# Substitutions in a nanobody against a transketolase-like protein

The target was the transketolase-like TK C-terminal-containing protein of Mesomycoplasma ovipneumoniae, possibly a single domain of it.

Target sequence: MDSAYYIYKTELAKINILASGSEVGLAKKLIDKLAQNQIFANLISVPILQNLVENSLLIKKLELQKLPIFAIEASNDPLWFKLATVQKFSGHFASGFGESAPGDIVYELKGFNVDYLFEKVLKFLENK

Starting nanobody, numbered sequentially rather than by an antibody scheme: QVQLVESVGGLVQPGDSLRLSCAASGPKIRIYAMAWFRQVPGKEREFVSHISSSGSTEYADSVEGRFTISRDSAKRTVYLQMNTLAPEDTAAYYCAASFGYYLDGSDKIFYASWGQGTLVTVSS

Here is the predicted structure of the unmutated complex.
Amino acid sequence: MDSAYYIYKTELAKINILASGSEVGLAKKLIDKLAQNQIFANLISVPILQNLVENSLLIKKLELQKLPIFAIEASNDPLWFKLATVQKFSGHFASGFGESAPGDIVYELKGFNVDYLFEKVLKFLENK
Amino acid sequence: QVQLVESVGGLVQPGDSLRLSCAASGPKIRIYAMAWFRQVPGKEREFVSHISSSGSTEYADSVEGRFTISRDSAKRTVYLQMNTLAPEDTAAYYCAASFGYYLDGSDKIFYASWGQGTLVTVSS
């Protein structure tokens, strides 16, 4: 099993969405909303981030150098930013909370929802 | 952007046949599946038929045996042959196309392009 692999692939893609773990389901909803607005994306699952960022052959096989990369993970793993050496890069990651709260409510309030991510991806694609 | 254009529908009598076509134009991007959907005013759009790039077909139960989907890969065109039409077949018929595929074992097909629809009326 590869450390990263396509979940959804289209020749129309303008962006690669990378997601790990529980964010894959959220990312599927995101690419559906993007496509409804004529912005097409590939979706790549990244179960083992360290092995992806250290594997130039896998990066080439997935063609990550060809399209902007937007990563989604509810964690604060700085290894994601190694992908900025491959292509234009951004993402949405968790930061620490200043207070305790129920997890699923805080998750969505911290931007792990389709509407917020959609707007963030739009702004990412508009920037040069 | 790939555009889908359906043929003109029509007004027919019960028992008649009608053939719809839908042609893709624009960029020569691989089409992984083409499909027909229909919508009666006031109801949700419903699946009619699908044909994959491999030629595999699928039909809604309500049309199986009466409708036949086919394609011409060279013309990037899908056809729907509708036989033994009945008043309940009255609807706007939409062509749809998929340009991507899931690799995680899902049977889900995401249709990214849609035609504007064509009206088929079967008089009662």

Every structure and outcome here came from computer prediction, and none was measured in a laboratory.

## Trial 1: Y102F+F110K

The first trial removed a hydroxyl from binder Y102 and replaced aromatic F110 with lysine, both in CDR3. The starting nanobody, which served as the working design, could not be placed reliably on the target, so neither residue had known partners. Predicted affinity was lower. The variant's placement was also uncertain, and neither substitution could be blamed alone.

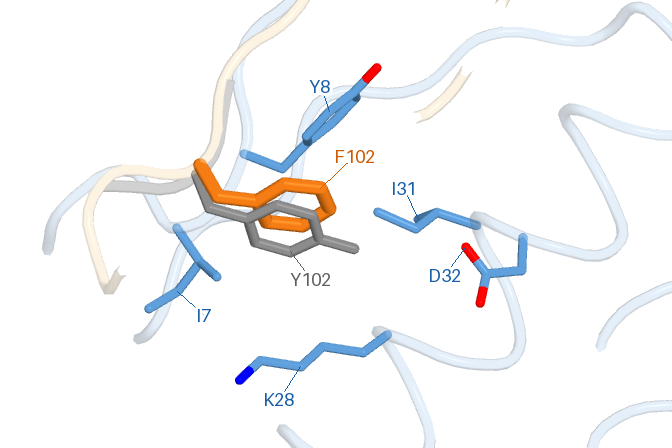
Y102F near target I7, Y8, K28 and I31, with the old side chain gray, the new one orange and target residues blue. In every panel, a dashed line is a polar contact in that particular model; the discussion ignores those that don't recur across predictions.

## Trial 2: L103R

Binder L103, a hydrophobic CDR3 residue with no established contacts, became a positively charged arginine. The model judged this variant less likely to bind. It offered no dependable binding geometry to explain why.

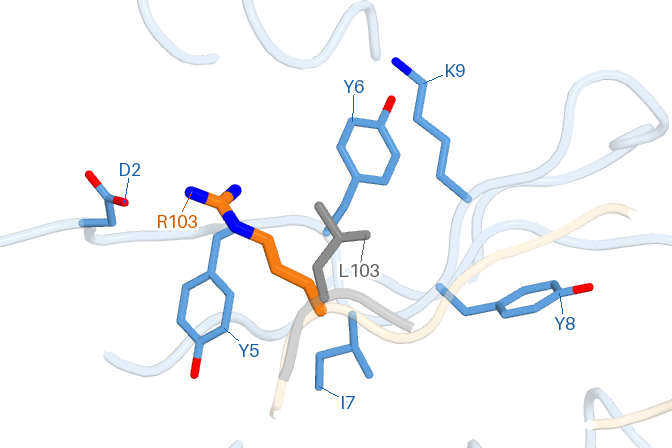
L103R with target Y5, Y6, I7 and Y8.

## Trial 3: Y101D+Y102K

Neighboring CDR3 tyrosines, their partners still unknown, were exchanged for oppositely charged residues. The pair was predicted to weaken binding. Lost aromatic surface may have mattered, but the complex remained too uncertain to tell.

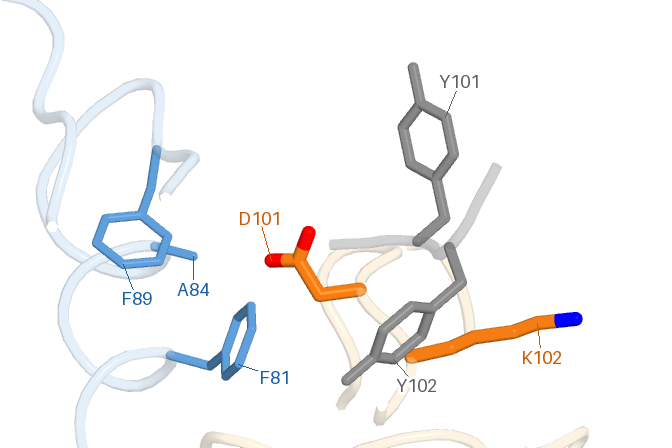
Y101D+Y102K near target F81, A84 and F89, with the old binder laid onto the new pose.

## Trial 4: D104G

Glycine removed the acidic side chain of binder D104, another CDR3 residue without assigned contacts. This was predicted to be damaging. With no trustworthy pose, lost charge could not be distinguished from added loop flexibility.

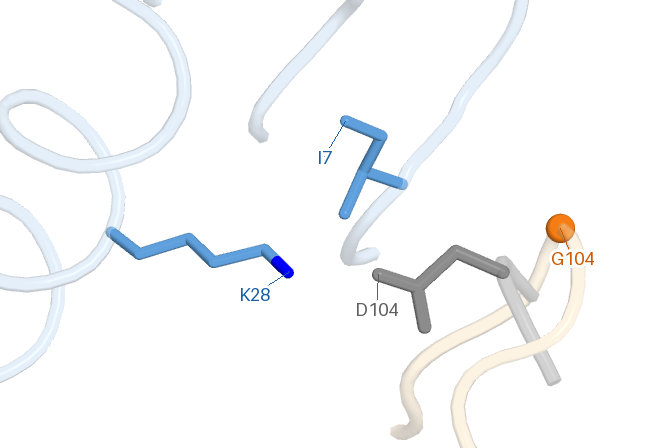
D104G with target I7 and K28.

## Trial 5: Y102K

Binder Y102, still without defined partners, became lysine on its own. Predicted affinity fell. The placement stayed unresolved, but the result showed that this half of trial 3 was unfavorable even with Y101 intact.

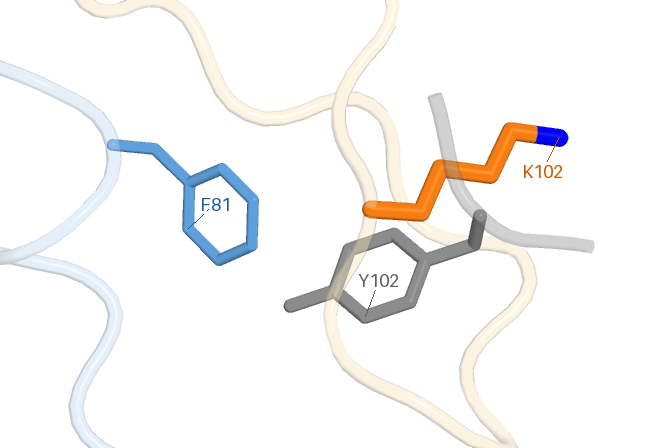
Y102K near target F81, with the old binder laid onto the new pose.

## Trial 6: R30I+F110A

Binder R30 in CDR1 became isoleucine, and F110 shrank to alanine. Neither had a known contact. The pair was predicted to be tolerated, with no real gain, so the starting sequence remained the working design. No reliable interface emerged, and the individual effects could not be separated.

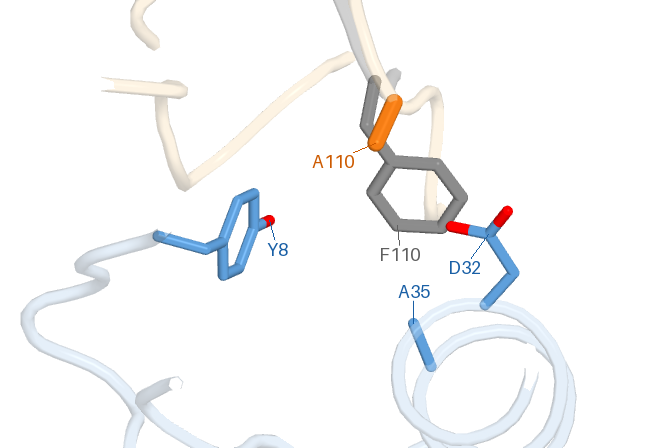
F110A with target Y8, D32 and A35.

## Trial 7: F110H

Histidine put a smaller, polar ring in place of binder F110, whose partners were undefined. By the model, this variant was far more likely to bind, and it became the working design.

The nanobody now had a well-defined pose. H110 lay against target Y8 on a strand and I31, D32 and A35 on a helix, and it hydrogen-bonded to D32. That bond may have helped settle the loop, although there was no reliable earlier pose for comparison.

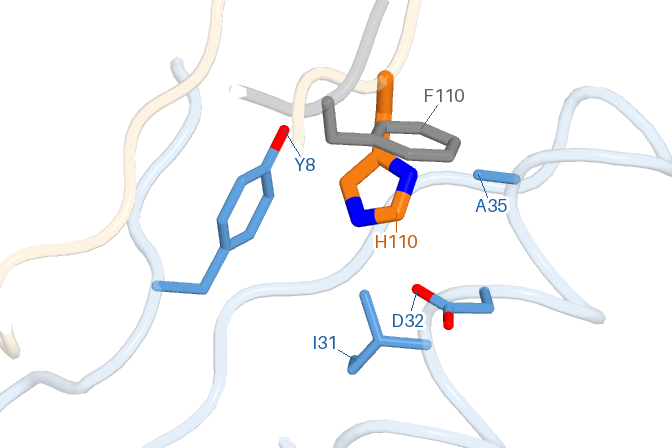
F110H with target Y8, I31, D32 and A35.

## Trial 8: F99Y+Y102W

Both substitutions enlarged aromatic residues in CDR3. Binder F99 had touched target L12 and made a hydrogen bond involving backbone with T10, while Y102 had rested against target I7, Y8 and K28. Predicted affinity was higher, and both were carried forward.

Y99 kept L12, leaned against target E11 and formed a backbone-to-backbone hydrogen bond with it, while the T10 bond dropped out. W102 kept Y8 and K28 and reached I31 instead of I7. Elsewhere, binder S106 gained a hydrogen bond to target K28, and H110 lost touch with I31. The larger side chains plausibly covered the site better, but neither was tried alone.

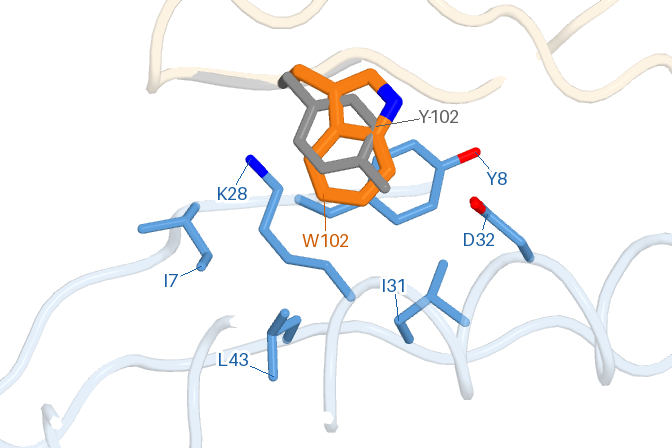
Y102W with target I7, Y8, K28 and I31.

## Trial 9: H110F

Binder H110, which touched target Y8, D32 and A35 and hydrogen-bonded to D32, reverted to phenylalanine. The reversion was predicted to strengthen binding and entered the working design.

F110 gave up the hydrogen bond but kept those neighbors and added I31. Binder Y99 recovered the bond to target T10, while L103 lost contact with target Y8. Once Y99 and W102 were present, a nonpolar ring apparently suited this largely hydrophobic patch better. The opposite result in trial 7 showed how much a substitution's predicted value can depend on the surrounding sequence.

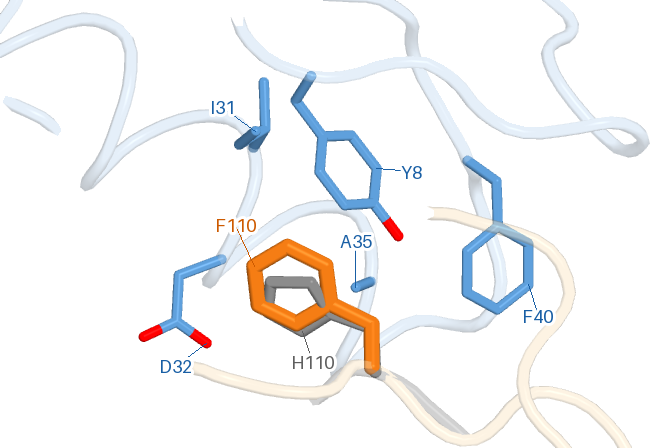
H110F with target Y8, I31, D32 and A35.

## Trial 10: Y101W

Binder Y101, which lay along target K9 and paired with it through a backbone hydrogen bond, became tryptophan. Predicted affinity was much lower, and tyrosine stayed. W101 preserved both interactions, so the contacts did not explain the drop.

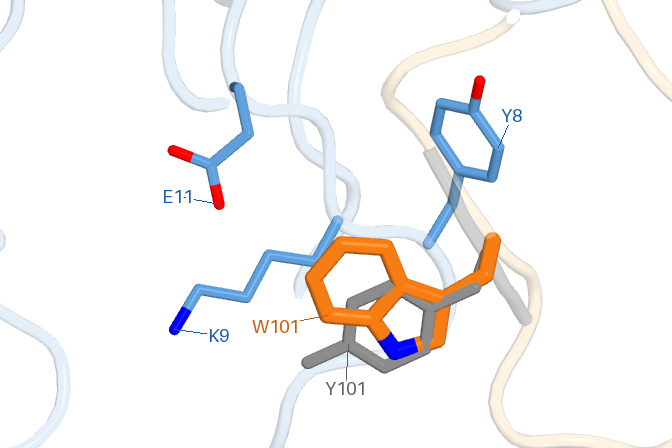
Y101W with target Y8, K9 and E11.

## Trial 11: Y99L

Leucine replaced binder Y99, which covered target loop residues E11 and L12 and made hydrogen bonds involving backbone with T10 and E11. The substitution was predicted to be highly damaging and was dropped.

L99 kept the T10 bond and the L12 contact but lost E11 entirely. Phenylalanine had also missed E11, suggesting that tyrosine's longer reach helped hold this part of CDR3 against the target loop.

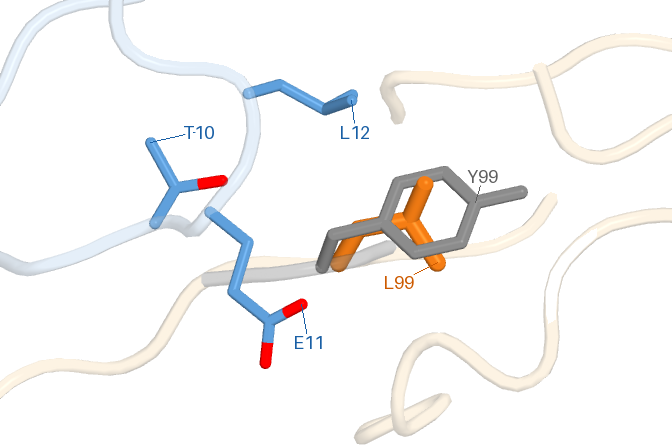
Y99L with target T10, E11 and L12.

## Trial 12: L103R

Arginine was tried again at binder position 103, where leucine now touched target Y6 and I7 and shared a backbone hydrogen bond with I7. The model found the variant far less likely to bind, so leucine remained.

R103 kept its interactions with I7 but contacted target Y5 instead of Y6. Binder D104 lost its I7 contact and its salt bridge to target K28, and S106 lost its hydrogen bond to K28. Binder D107 formed a salt bridge with K28 instead. A long, charged side chain on this hydrophobic strand probably disturbed the adjoining loop more than the new bridge could offset.

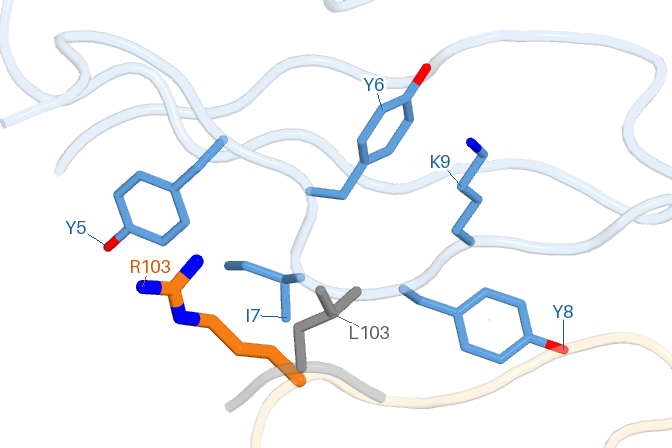
L103R with target Y5, Y6, I7 and Y8.

## Trial 13: W102N

Binder W102, by now spanning target I7 and Y8 on the strand and K28 and I31 on the helix, became a small, polar asparagine. This was predicted to weaken binding greatly and was not kept.

The model could no longer place the nanobody with confidence. Together with the earlier lysine result, this suggested that the site needed a broad aromatic surface between strand and helix.

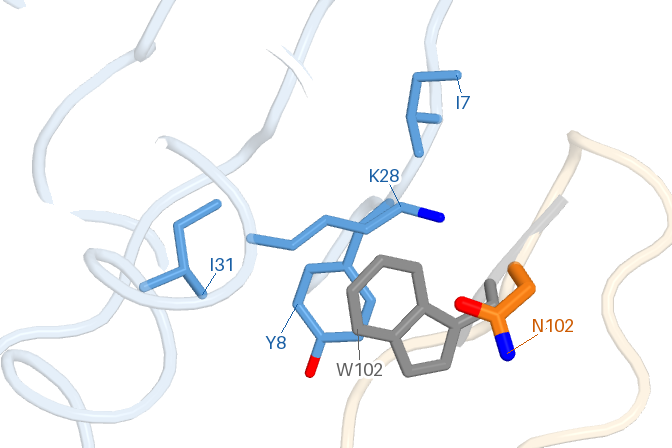
W102N with target I7, Y8, K28 and I31.

## Trial 14: Y99G

Glycine stripped the side chain from binder Y99, which engaged target T10, E11 and L12. Predicted affinity fell sharply, and the working design was unchanged.

G99 retained only the T10 hydrogen bond, and binder W102 lost contact with target I31. Even the backbone bond to E11 disappeared, as it had with leucine, so the tyrosine side chain probably helped position the main chain.

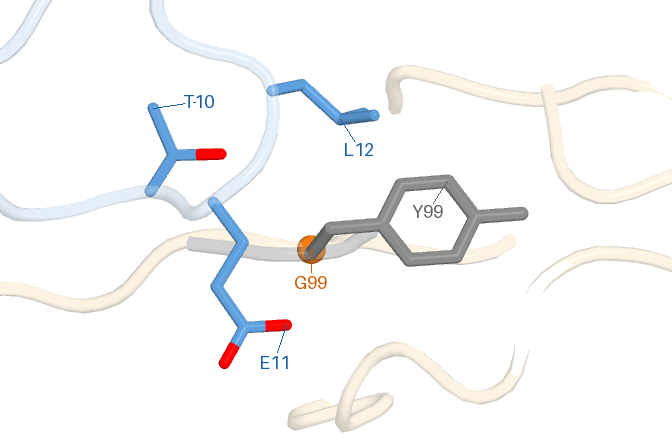
Y99G with target T10, E11 and L12.

## Trial 15: A112S

Serine added a hydroxyl to binder A112, a CDR3 residue resting on F40 in a target loop. The change was predicted to be damaging, and alanine was retained.

S112 still touched F40, but binder Y99 lost both its side-chain contact and its backbone bond with target E11. A polar group beside the F40 ring may have fitted poorly and shifted the base of CDR3.

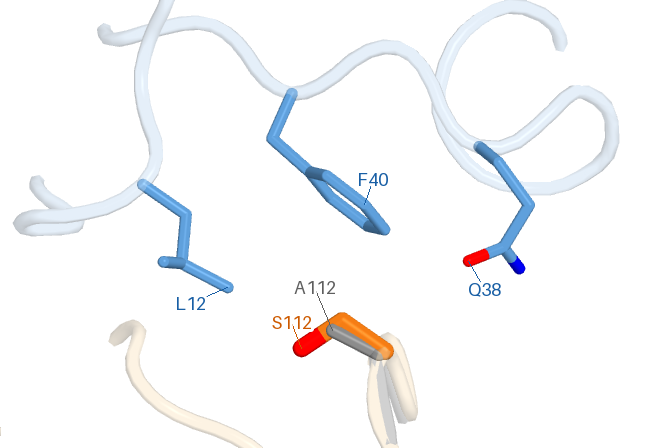
A112S with target L12, Q38 and F40.

## Trial 16: A33G

Binder A33 in CDR1, which had no consistent contact with the target, became glycine. Predicted affinity was essentially unchanged, and the substitution was not adopted.

G33 likewise had no regular partner. Binder Y99 again lost its interactions with target E11, this time without a clear cost, so that loss alone might not explain the earlier declines.

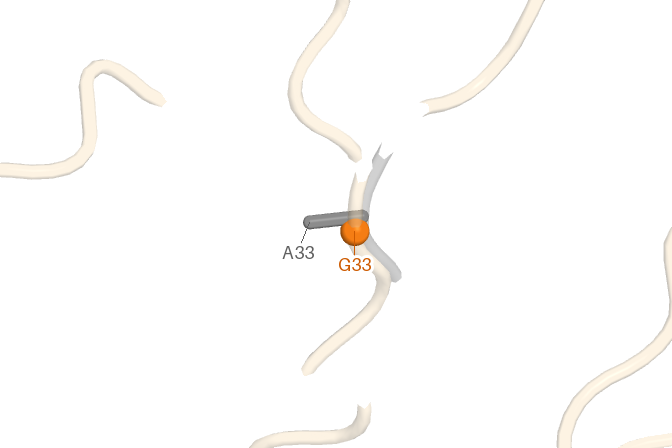
A33G, with no target residue close enough to be drawn.

## The resulting design and what the target favored

The best design came from trial 9. It carried F99Y+Y102W, with position 110 back at phenylalanine, and had a confidently modelled interface and far higher predicted affinity than the start.

Final sequence: QVQLVESVGGLVQPGDSLRLSCAASGPKIRIYAMAWFRQVPGKEREFVSHISSSGSTEYADSVEGRFTISRDSAKRTVYLQMNTLAPEDTAAYYCAASYGYWLDGSDKIFYASWGQGTLVTVSS

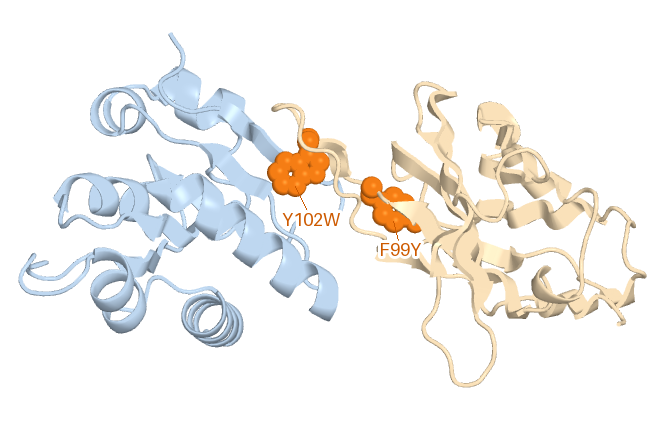
The final complex, with the target pale blue, the binder pale orange and side chains that differ from the start as orange spheres.

The predictions favored a CDR3 running along the target's Y6–T10 strand, with backbone pairing from binder L103 to I7, Y101 to K9 and Y99 to the adjoining E11. Large aromatics bridged strand and helix: W102 against target I7, Y8, K28 and I31, and F110 against Y8, I31, D32 and A35. Tyrosine was preferred at binder positions 99 and 101, hydrophobic leucine at 103, and small, nonpolar alanine at 112 against target F40.

Polar partners complemented the helix, with binder D104 and S106 engaging target K28 and binder K108 forming a salt bridge with target D32. In CDR1, I29 touched target E11. None of these supporting positions was varied in the final design.

The predictions argued against smaller aliphatic residues or glycine at 99, tryptophan at 101, lysine or asparagine at 102, arginine at 103 and serine at 112. At 110, they favored nonpolar contact over histidine's hydrogen bond once Y99 and W102 were in place.